# Variants of a nanobody against a halobacterial DUF2267 protein

The target was a DUF2267 domain-containing protein from Halobacteria.

Target sequence: MQYDDVIGEVQHGAQLDSREAALSISRATLTTLSERIQPGEAENLGAQLPEELGRFLEDVDDVERFEFEEFIDRVSERSEVGEDDRADAAFHAQIVMEVVTEAVEPGAIDDVRDQLPTDEGYGDLFELAEQEESPR

Starting nanobody, numbered sequentially: EVQLVESGGGLVQPGGSLTLSCAASGFTVSKTNMAWYRQAPGKKRELVAAIFIAVYAVYMDSVKGRFTISRDNAKNSVYLQMNSLRAEDTAVYYCARHQVGTGGIGSWGQGTLVTVSS

Co-folded model of the target and the binder:
């Protein structure tokens, strides 16, 4: 998928007013993901995305093992769309990961999921991507 | 023909409890992010609690420890257990569905009124 296609799908899925808002939640989600998974998996994922987005997966200083609530807190703090609560931030992250999952090979997503615990909410991060009949 | 029917509201004294129910049809609750919102007169509708598809649940700060969102997949229903109710919990409570492609809140129920007063 091209950059414009990815951002357009994020904007549509999250019902955002602008492409800048869609970029903001995409940056927030991918930057936070890069801090949670091993750099090799982040780089592999980023290499399959448009360069404008893949770069957010390349600037990892340290990898941290934080729980899903902290993941969502970081997404919310980095997002410039004025999310009202954690449910909005979590939904935005789900939409971003749904679109990213469509844009990359399944093996890249599987490798990322293997690094995340399934019983802390990280499973919810990918559940929209597994839904039947998502309009695109 | 997605439908959400809220029930269980009523008049209750401070410190009391109520259980709200949301019966869903036209979609599968277990595969959908679900939420309870509330709206007091003259105020914006605000999120009370959300339950995600797998395990994640989130609560607004003022209800943490007092309210619990849950679902019953066999009944295709979502619940909000409200304990230690306070006057500021007085509002119309709405059940909501999130859909991919709708930007958050996809469908609303008709609402159920909760009044907390002595």
């Amino acid at each position: 998928m091209q950059y414009d296609d990815v951002i357009g799908e994020v904007q549509h899925g999250a019902q955002l007013d602008s492409r800048e808002a869609a970029l903001s939640i995409s940056r927030a989600t991918l930057t936070t993901l890069s801090e949670r998974i091993q750099p090799g998996e982040a780089e592999n994922l980023g290499a399959q995305l448009p360069e404008e987005l893949g770069r957010f997966l390349e600037d990892v200083d340290d990898v941290e093992r934080f729980e899903f609530e902290e993941f969502i807190d970081r997404v919310s703090e980095r997002s410039e769309v004025g999310e009202d609560d954690r449910a909005d931030a979590a939904f935005h992250a789900q939409i971003v990961m749904e679109v990213v999952t469509e844009a990359v090979e399944p093996g890249a997503i599987d490798d990322v999921r293997d690094q995340l615990p399934t019983d802390e909410g990280y499973g919810d991060l990918f559940e929209l991507a597994e839904q039947e009949e998502s309009p695109r | 023909e997605v439908q959400l029917v809220e029930s269980g509201g009523g008049l209750v004294q401070p410190g009391g409890s109520l259980t709200l129910s949301c019966a869903a049809s036209g979609f599968t609750v277990s595969k959908t992010n679900m939420a309870w919102y509330r709206q007091a007169p003259g105020k914006k509708r605000e999120l009370v609690a959300a339950i995600f598809i797998a395990v994640y649940a989130v609560y607004m700060d003022s209800v943490k420890g007092r309210f619990t969102i849950s679902r019953d997949n066999a009944k295709n229903s979502v619940y909000l257990q409200m304990n230690s109710l306070r006057a500021e919990d007085t509002a119309v409570y709405y059940c909501a569905r999130h859909q991919v492609g709708t930007g958050g809140i996809g469908s609303w129920g008709q609402g159920t009124l909760v009044t907390v007063s002595s």

All structures and binding outcomes described here were computed rather than measured.

## 1. T32Y/H98Y

T32Y/H98Y made a better predicted binder than the starting design and became the baseline. In CDR1, T32 had made no lasting contact, whereas Y32 lay against target Q131. In CDR3, H98 had only grazed target F91. With the pose shifted, Y98 packed against target A87 and F91 and hydrogen-bonded to the side chain and backbone of D88. Tyrosine plausibly suited this patch by pairing a ring with a hydroxyl, although neither edit was tested alone.

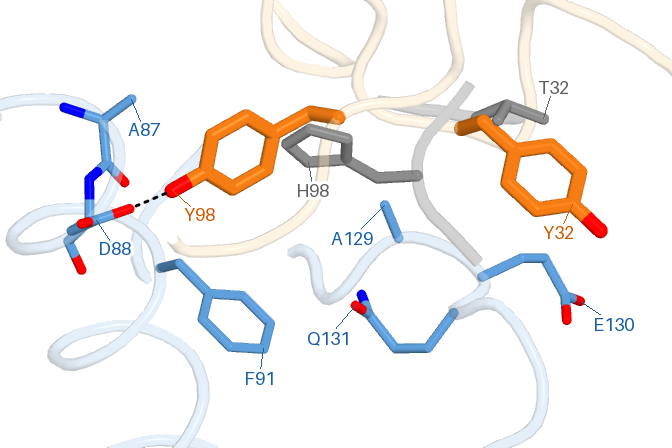
H98Y and T32Y, with old side chains in gray overlaid on the new pose, new ones in orange, and target residues including D88, F91 and Q131 in blue. In every panel, a dashed line is a polar contact in that particular model; some don't hold up in repeat predictions, and the text doesn't count them.

## 2. V55R/R97D

Predicted binding was essentially unchanged by V55R/R97D, and the baseline stood. CDR2 residue 55 kept its hydrogen bond to target D124, a backbone interaction that needs no particular side chain. CDR3 residue 97 had no persistent contact in either form.

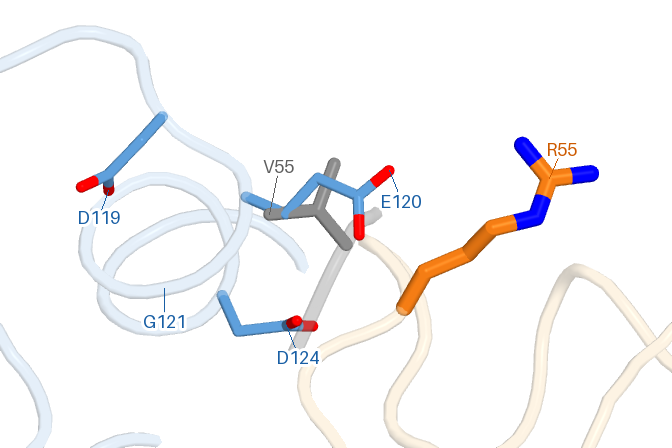
V55R near target D119, E120, G121 and D124.

## 3. I53W/Y98I

The calculation strongly disfavored I53W/Y98I. In the baseline, CDR2 residue I53 had bonded through its backbone to target D124 and rested on the loop of E127, L128 and A129. The new design could not be placed reliably. Tryptophan may have crowded that loop, and isoleucine lacked the ring and hydroxyl of Y98, so either edit could have been responsible.

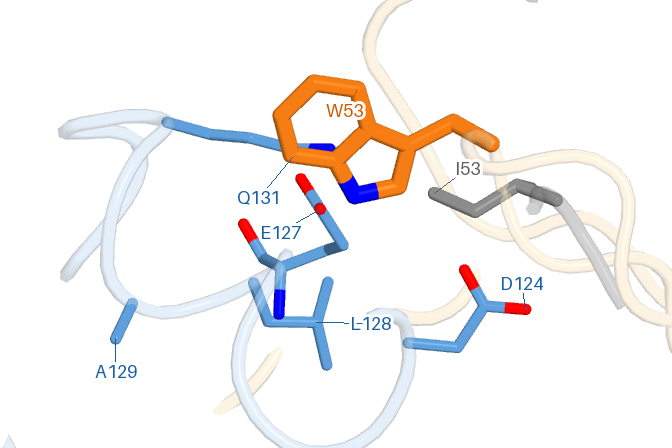
I53W beside target D124, E127, L128 and A129.

## 4. Y32S/Y56F

With Y32S/Y56F, the modelled interface deteriorated. The short S32 no longer reached target Q131. In CDR2, F56 kept the tyrosine's contacts with target F68 and D124 and added E69, I72 and A90. The pose moved, however, and framework K64 lost a salt bridge to target E69. The extra packing apparently did not repay the losses.

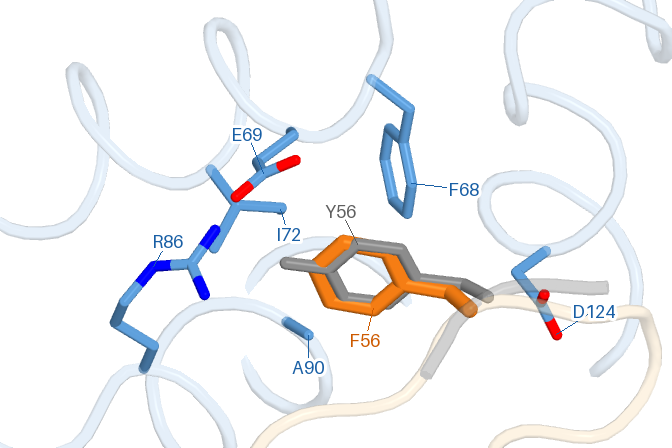
Y56F among target F68, E69, I72, A90 and D124.

## 5. Y98D/G106A

Y98D/G106A was a much poorer predicted binder. D98 only brushed target F91, giving up the tyrosine's packing and its hydrogen bonds to D88. A carboxylate near that acidic target residue may also have been repelled. CDR3 residue 106 made no regular contact before or after, though an effect on loop shape remained possible.

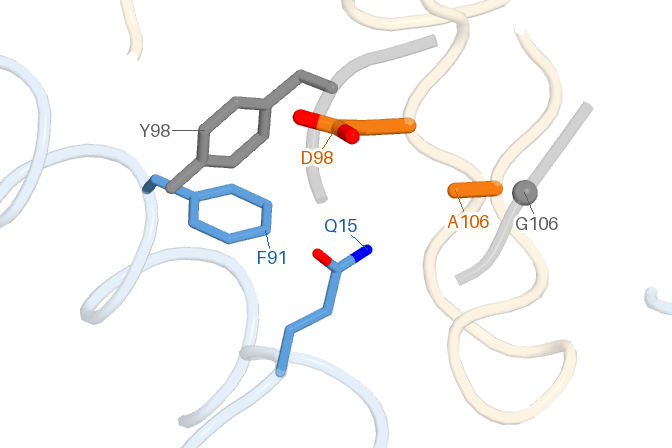
Y98D and G106A with target Q15 and F91, the old binder overlaid on the new pose.

## 6. Y98R

Predicted binding was far weaker with Y98R. Arginine formed a salt bridge to target D88 but lost the packing on A87 and F91, and binder V100 also came away from F91. This single edit suggested that complementary charge could not replace the fit of tyrosine.

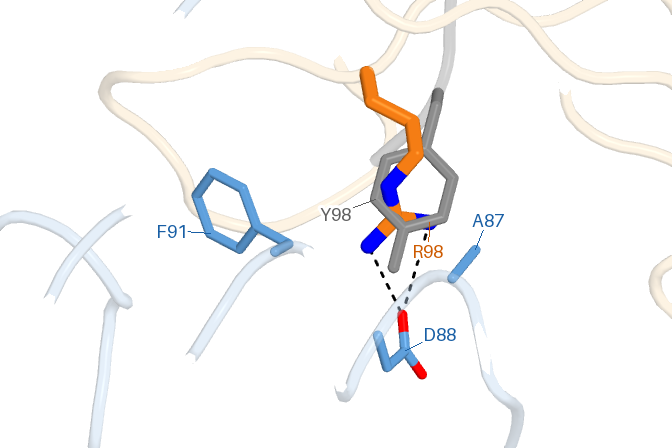
Y98R beside target A87, D88 and F91.

## 7. V55G

V55G improved the modelled interface and joined the baseline. The backbone hydrogen bond to target D124 persisted, and the gains appeared elsewhere: binder A54 now met target G123, binder Y56 met target E69, and binder V100 met target D88. Glycine allows backbone angles that valine resists, which may have let CDR2 settle more closely.

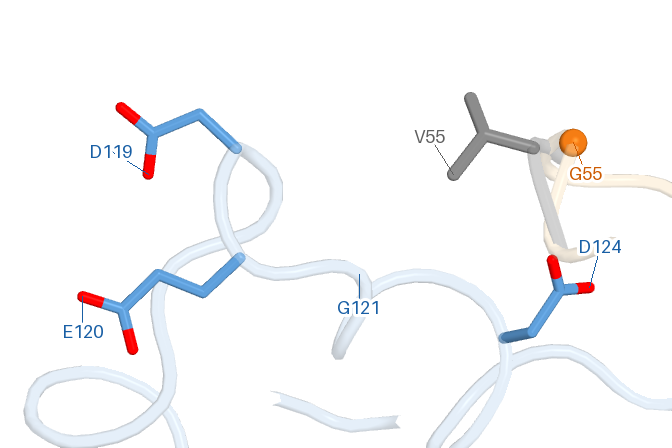
V55G near target D119, E120, G121 and D124.

## 8. Y98W/Q99I

By the model, Y98W/Q99I was much less likely to bind. W98 still covered target A87 and F91 but made no hydrogen bonds to D88. Binder Q99 had packed against target E132, while I99 scarcely reached E133. The pose changed, and binder G55 lost its bond to target D124. An aromatic ring at 98 seemed insufficient, although the second edit clouded that inference.

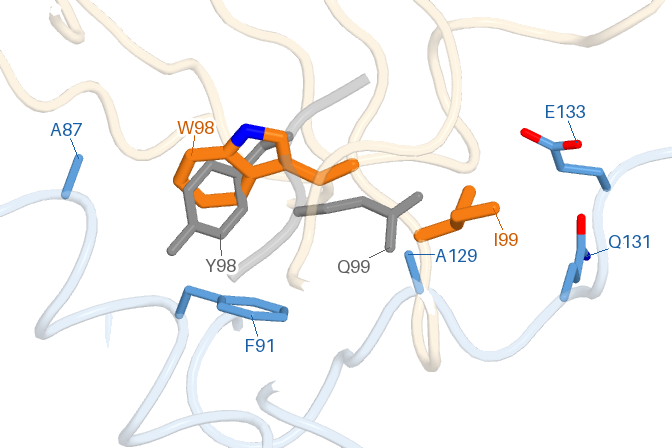
Y98W and Q99I with target A87, F91 and E133, the old binder overlaid on the new pose.

## 9. Y56I/Q99V

The calculation favored Y56I/Q99V, and both edits were carried forward. I56 kept contact with target F68, E69 and D124, including the backbone bond, but gave up packing on I72 and a hydrogen bond to R86. V99 only skimmed target E132, where glutamine had packed, and framework L47 gained contact with target A87. These contacts did not readily explain the improvement.

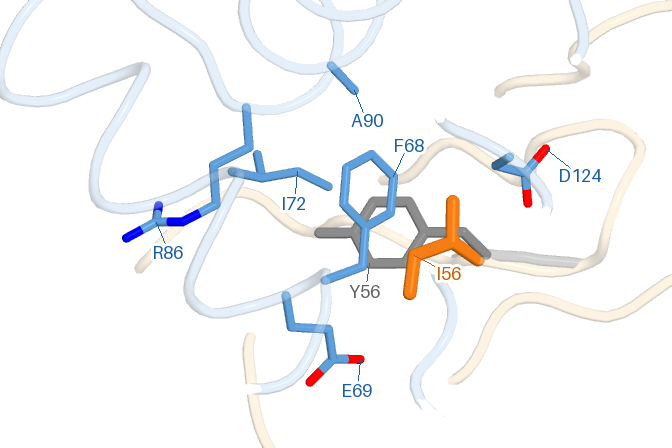
Y56I among target F68, E69, I72, R86 and D124.

## 10. A54N/V100W

A54N/V100W gave a far poorer predicted binder, with no dependable pose. Binder A54 had fitted against target G123 and D124, and binder V100 against target Q15, D88 and F91. Both replacements were larger, so crowding at either site was plausible.

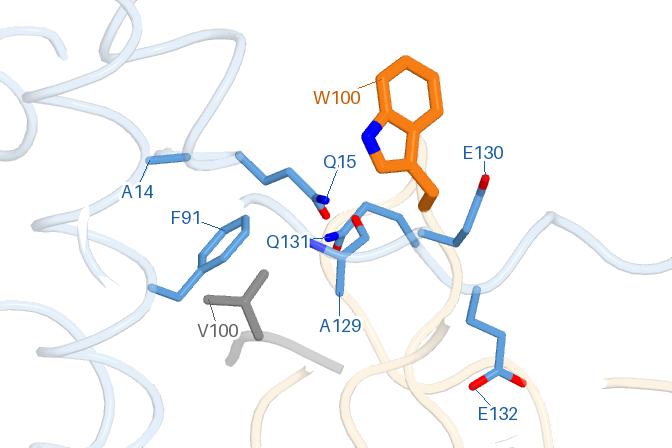
V100W overlaid on the earlier pose, near target A14, Q15 and F91.

## 11. V100Y

V100Y weakened predicted binding. Where valine had touched target Q15, D88 and F91, tyrosine lay against G13, I95 and L128. The shifted binder gained hydrogen bonds from N33 to target Q94 and from Y37 to target D85. However, its K31 lost a backbone bond to target E130, Y32 lost packing there, and F52 left target A87. The ring probably could not fit without displacing the binder.

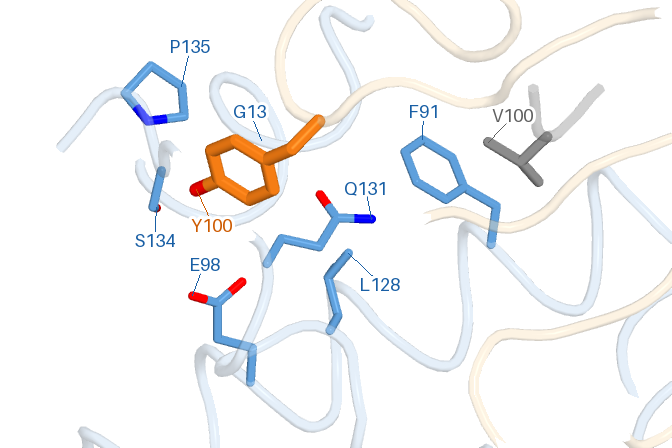
V100Y with target G13, F91 and L128, the old binder overlaid on the new pose.

## 12. V100F/I105L

The modelled interface deteriorated with V100F/I105L. Like tyrosine, F100 moved to target G13, I95 and L128, pointing to ring bulk more than the hydroxyl. Binder K31 again lost its bond to target E130, and binder I56 left target F68. CDR3 residue 105 had no stable contact as either isoleucine or leucine.

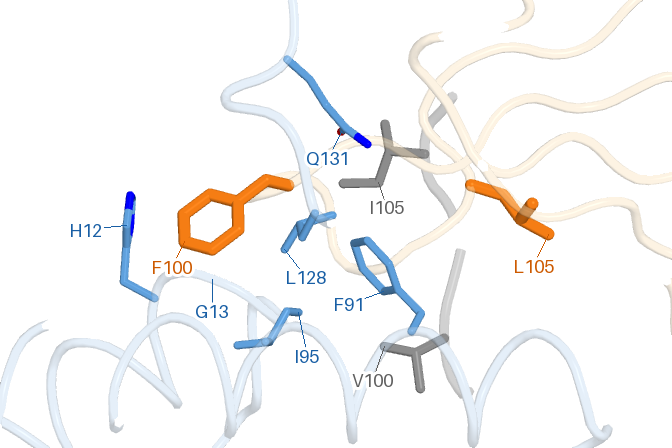
V100F and I105L with target G13, I95 and L128, the old binder overlaid on the new pose.

## 13. F52P/G55I

F52P/G55I was heavily disfavored by the calculation, which found no convincing placement. In CDR2, F52 had spanned target A87, A90, Q94 and D124, and G55 had bonded to D124. Proline removed a broad packing surface, and both edits restricted the backbone, possibly distorting the loop.

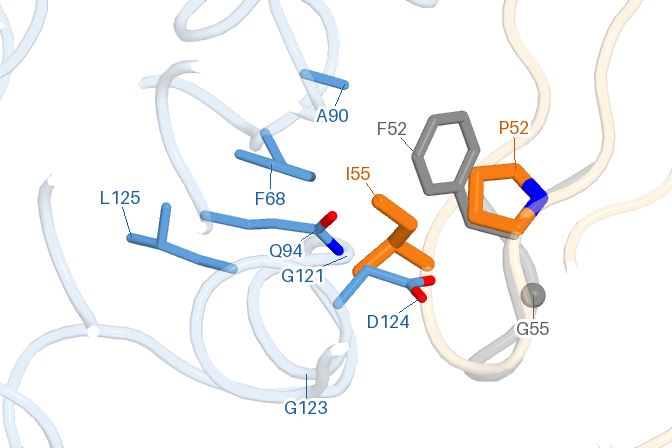
F52P and G55I overlaid on the earlier pose, near target A90, Q94 and D124.

## 14. Y98G

Y98G left the design far less likely to bind, by the model. No reliable pose emerged without the side chain that had packed on target A87 and F91 and hydrogen-bonded to A87 and D88. This supported an anchoring role for Y98, though glycine may also have loosened CDR3.

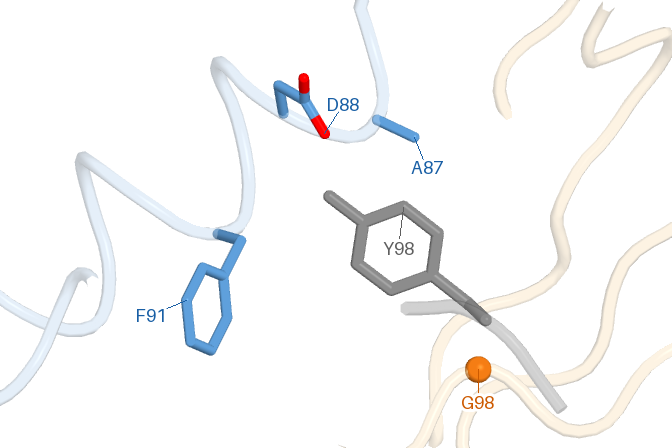
Y98G overlaid on the earlier pose, beside target A87, D88 and F91.

## 15. V100Y/I105L

Predicted binding was much weaker with V100Y/I105L. Y100 again exchanged the valine's site for target G13, I95 and L128, while binder F52, I56 and V58 lost packing on target Q94, F68 and A87, respectively. The decline exceeded that of V100Y alone, suggesting an indirect cost from L105, which had no persistent target contact.

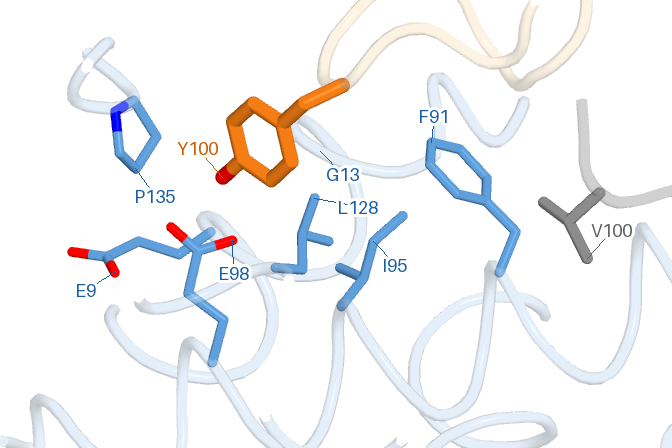
V100Y with target G13, I95 and L128, the old binder overlaid on the new pose.

## 16. R97Y

R97Y produced a poorer predicted binder. Arginine had grazed target E132, and tyrosine touched P135 just as lightly. As the pose shifted, binder N33 gained a hydrogen bond to target Q94, but K31 and Y32 lost interactions with target E130, and F52 left Q94. The cost probably lay in this rearrangement.

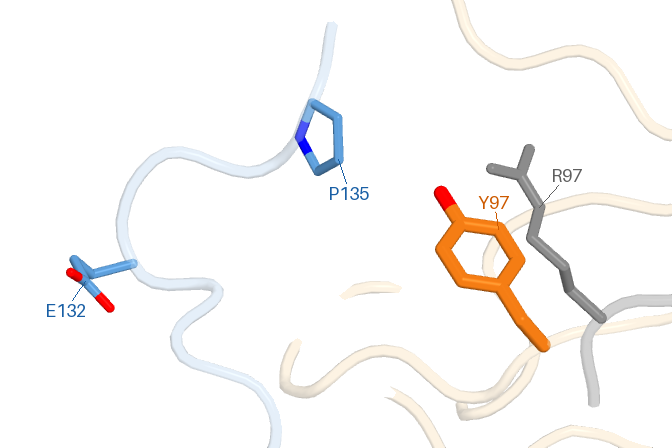
R97Y near target E132 and P135.

## What the target wanted from a binder

The best design carried T32Y/V55G/Y56I/H98Y/Q99V. It was a far better predicted binder than the start, with a confidently modelled interface.

Final sequence: EVQLVESGGGLVQPGGSLTLSCAASGFTVSKYNMAWYRQAPGKKRELVAAIFIAGIAVYMDSVKGRFTISRDNAKNSVYLQMNSLRAEDTAVYYCARYVVGTGGIGSWGQGTLVTVSS

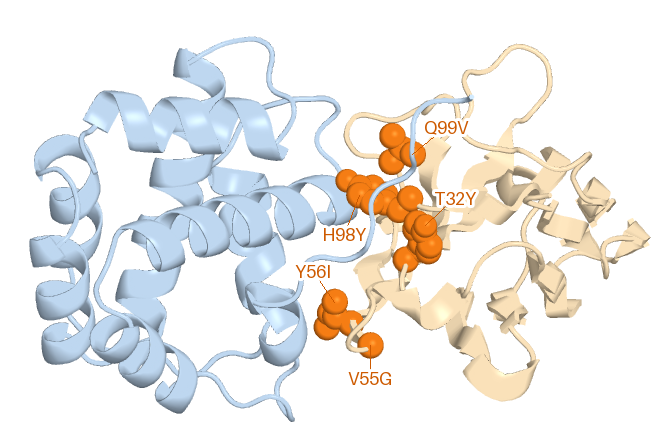
The final complex, with the target pale blue, the binder pale orange and side chains that differ from the start as orange spheres.

In CDR3, the predictions favored tyrosine at 98, combining packing on target A87 and F91 with hydrogen bonds to D88, and a compact valine at 100. In CDR2, they favored a backbone from 53 to 56 that bonded to target D124, with small residues at 54 and 55 flanked by nonpolar F52, I53 and I56. In CDR1, K31 and Y32 held the target loop around E130. Only positions 55, 97, 98 and 100 were edited singly, so the other preferences were less certain.

The predictions disfavored every replacement tried for Y98, aromatic rings at 100, and tyrosine at 97. Paired edits that enlarged 53 or 54, or stiffened CDR2, also fared badly. A new salt bridge or extra packing was often poor compensation for established contacts lost.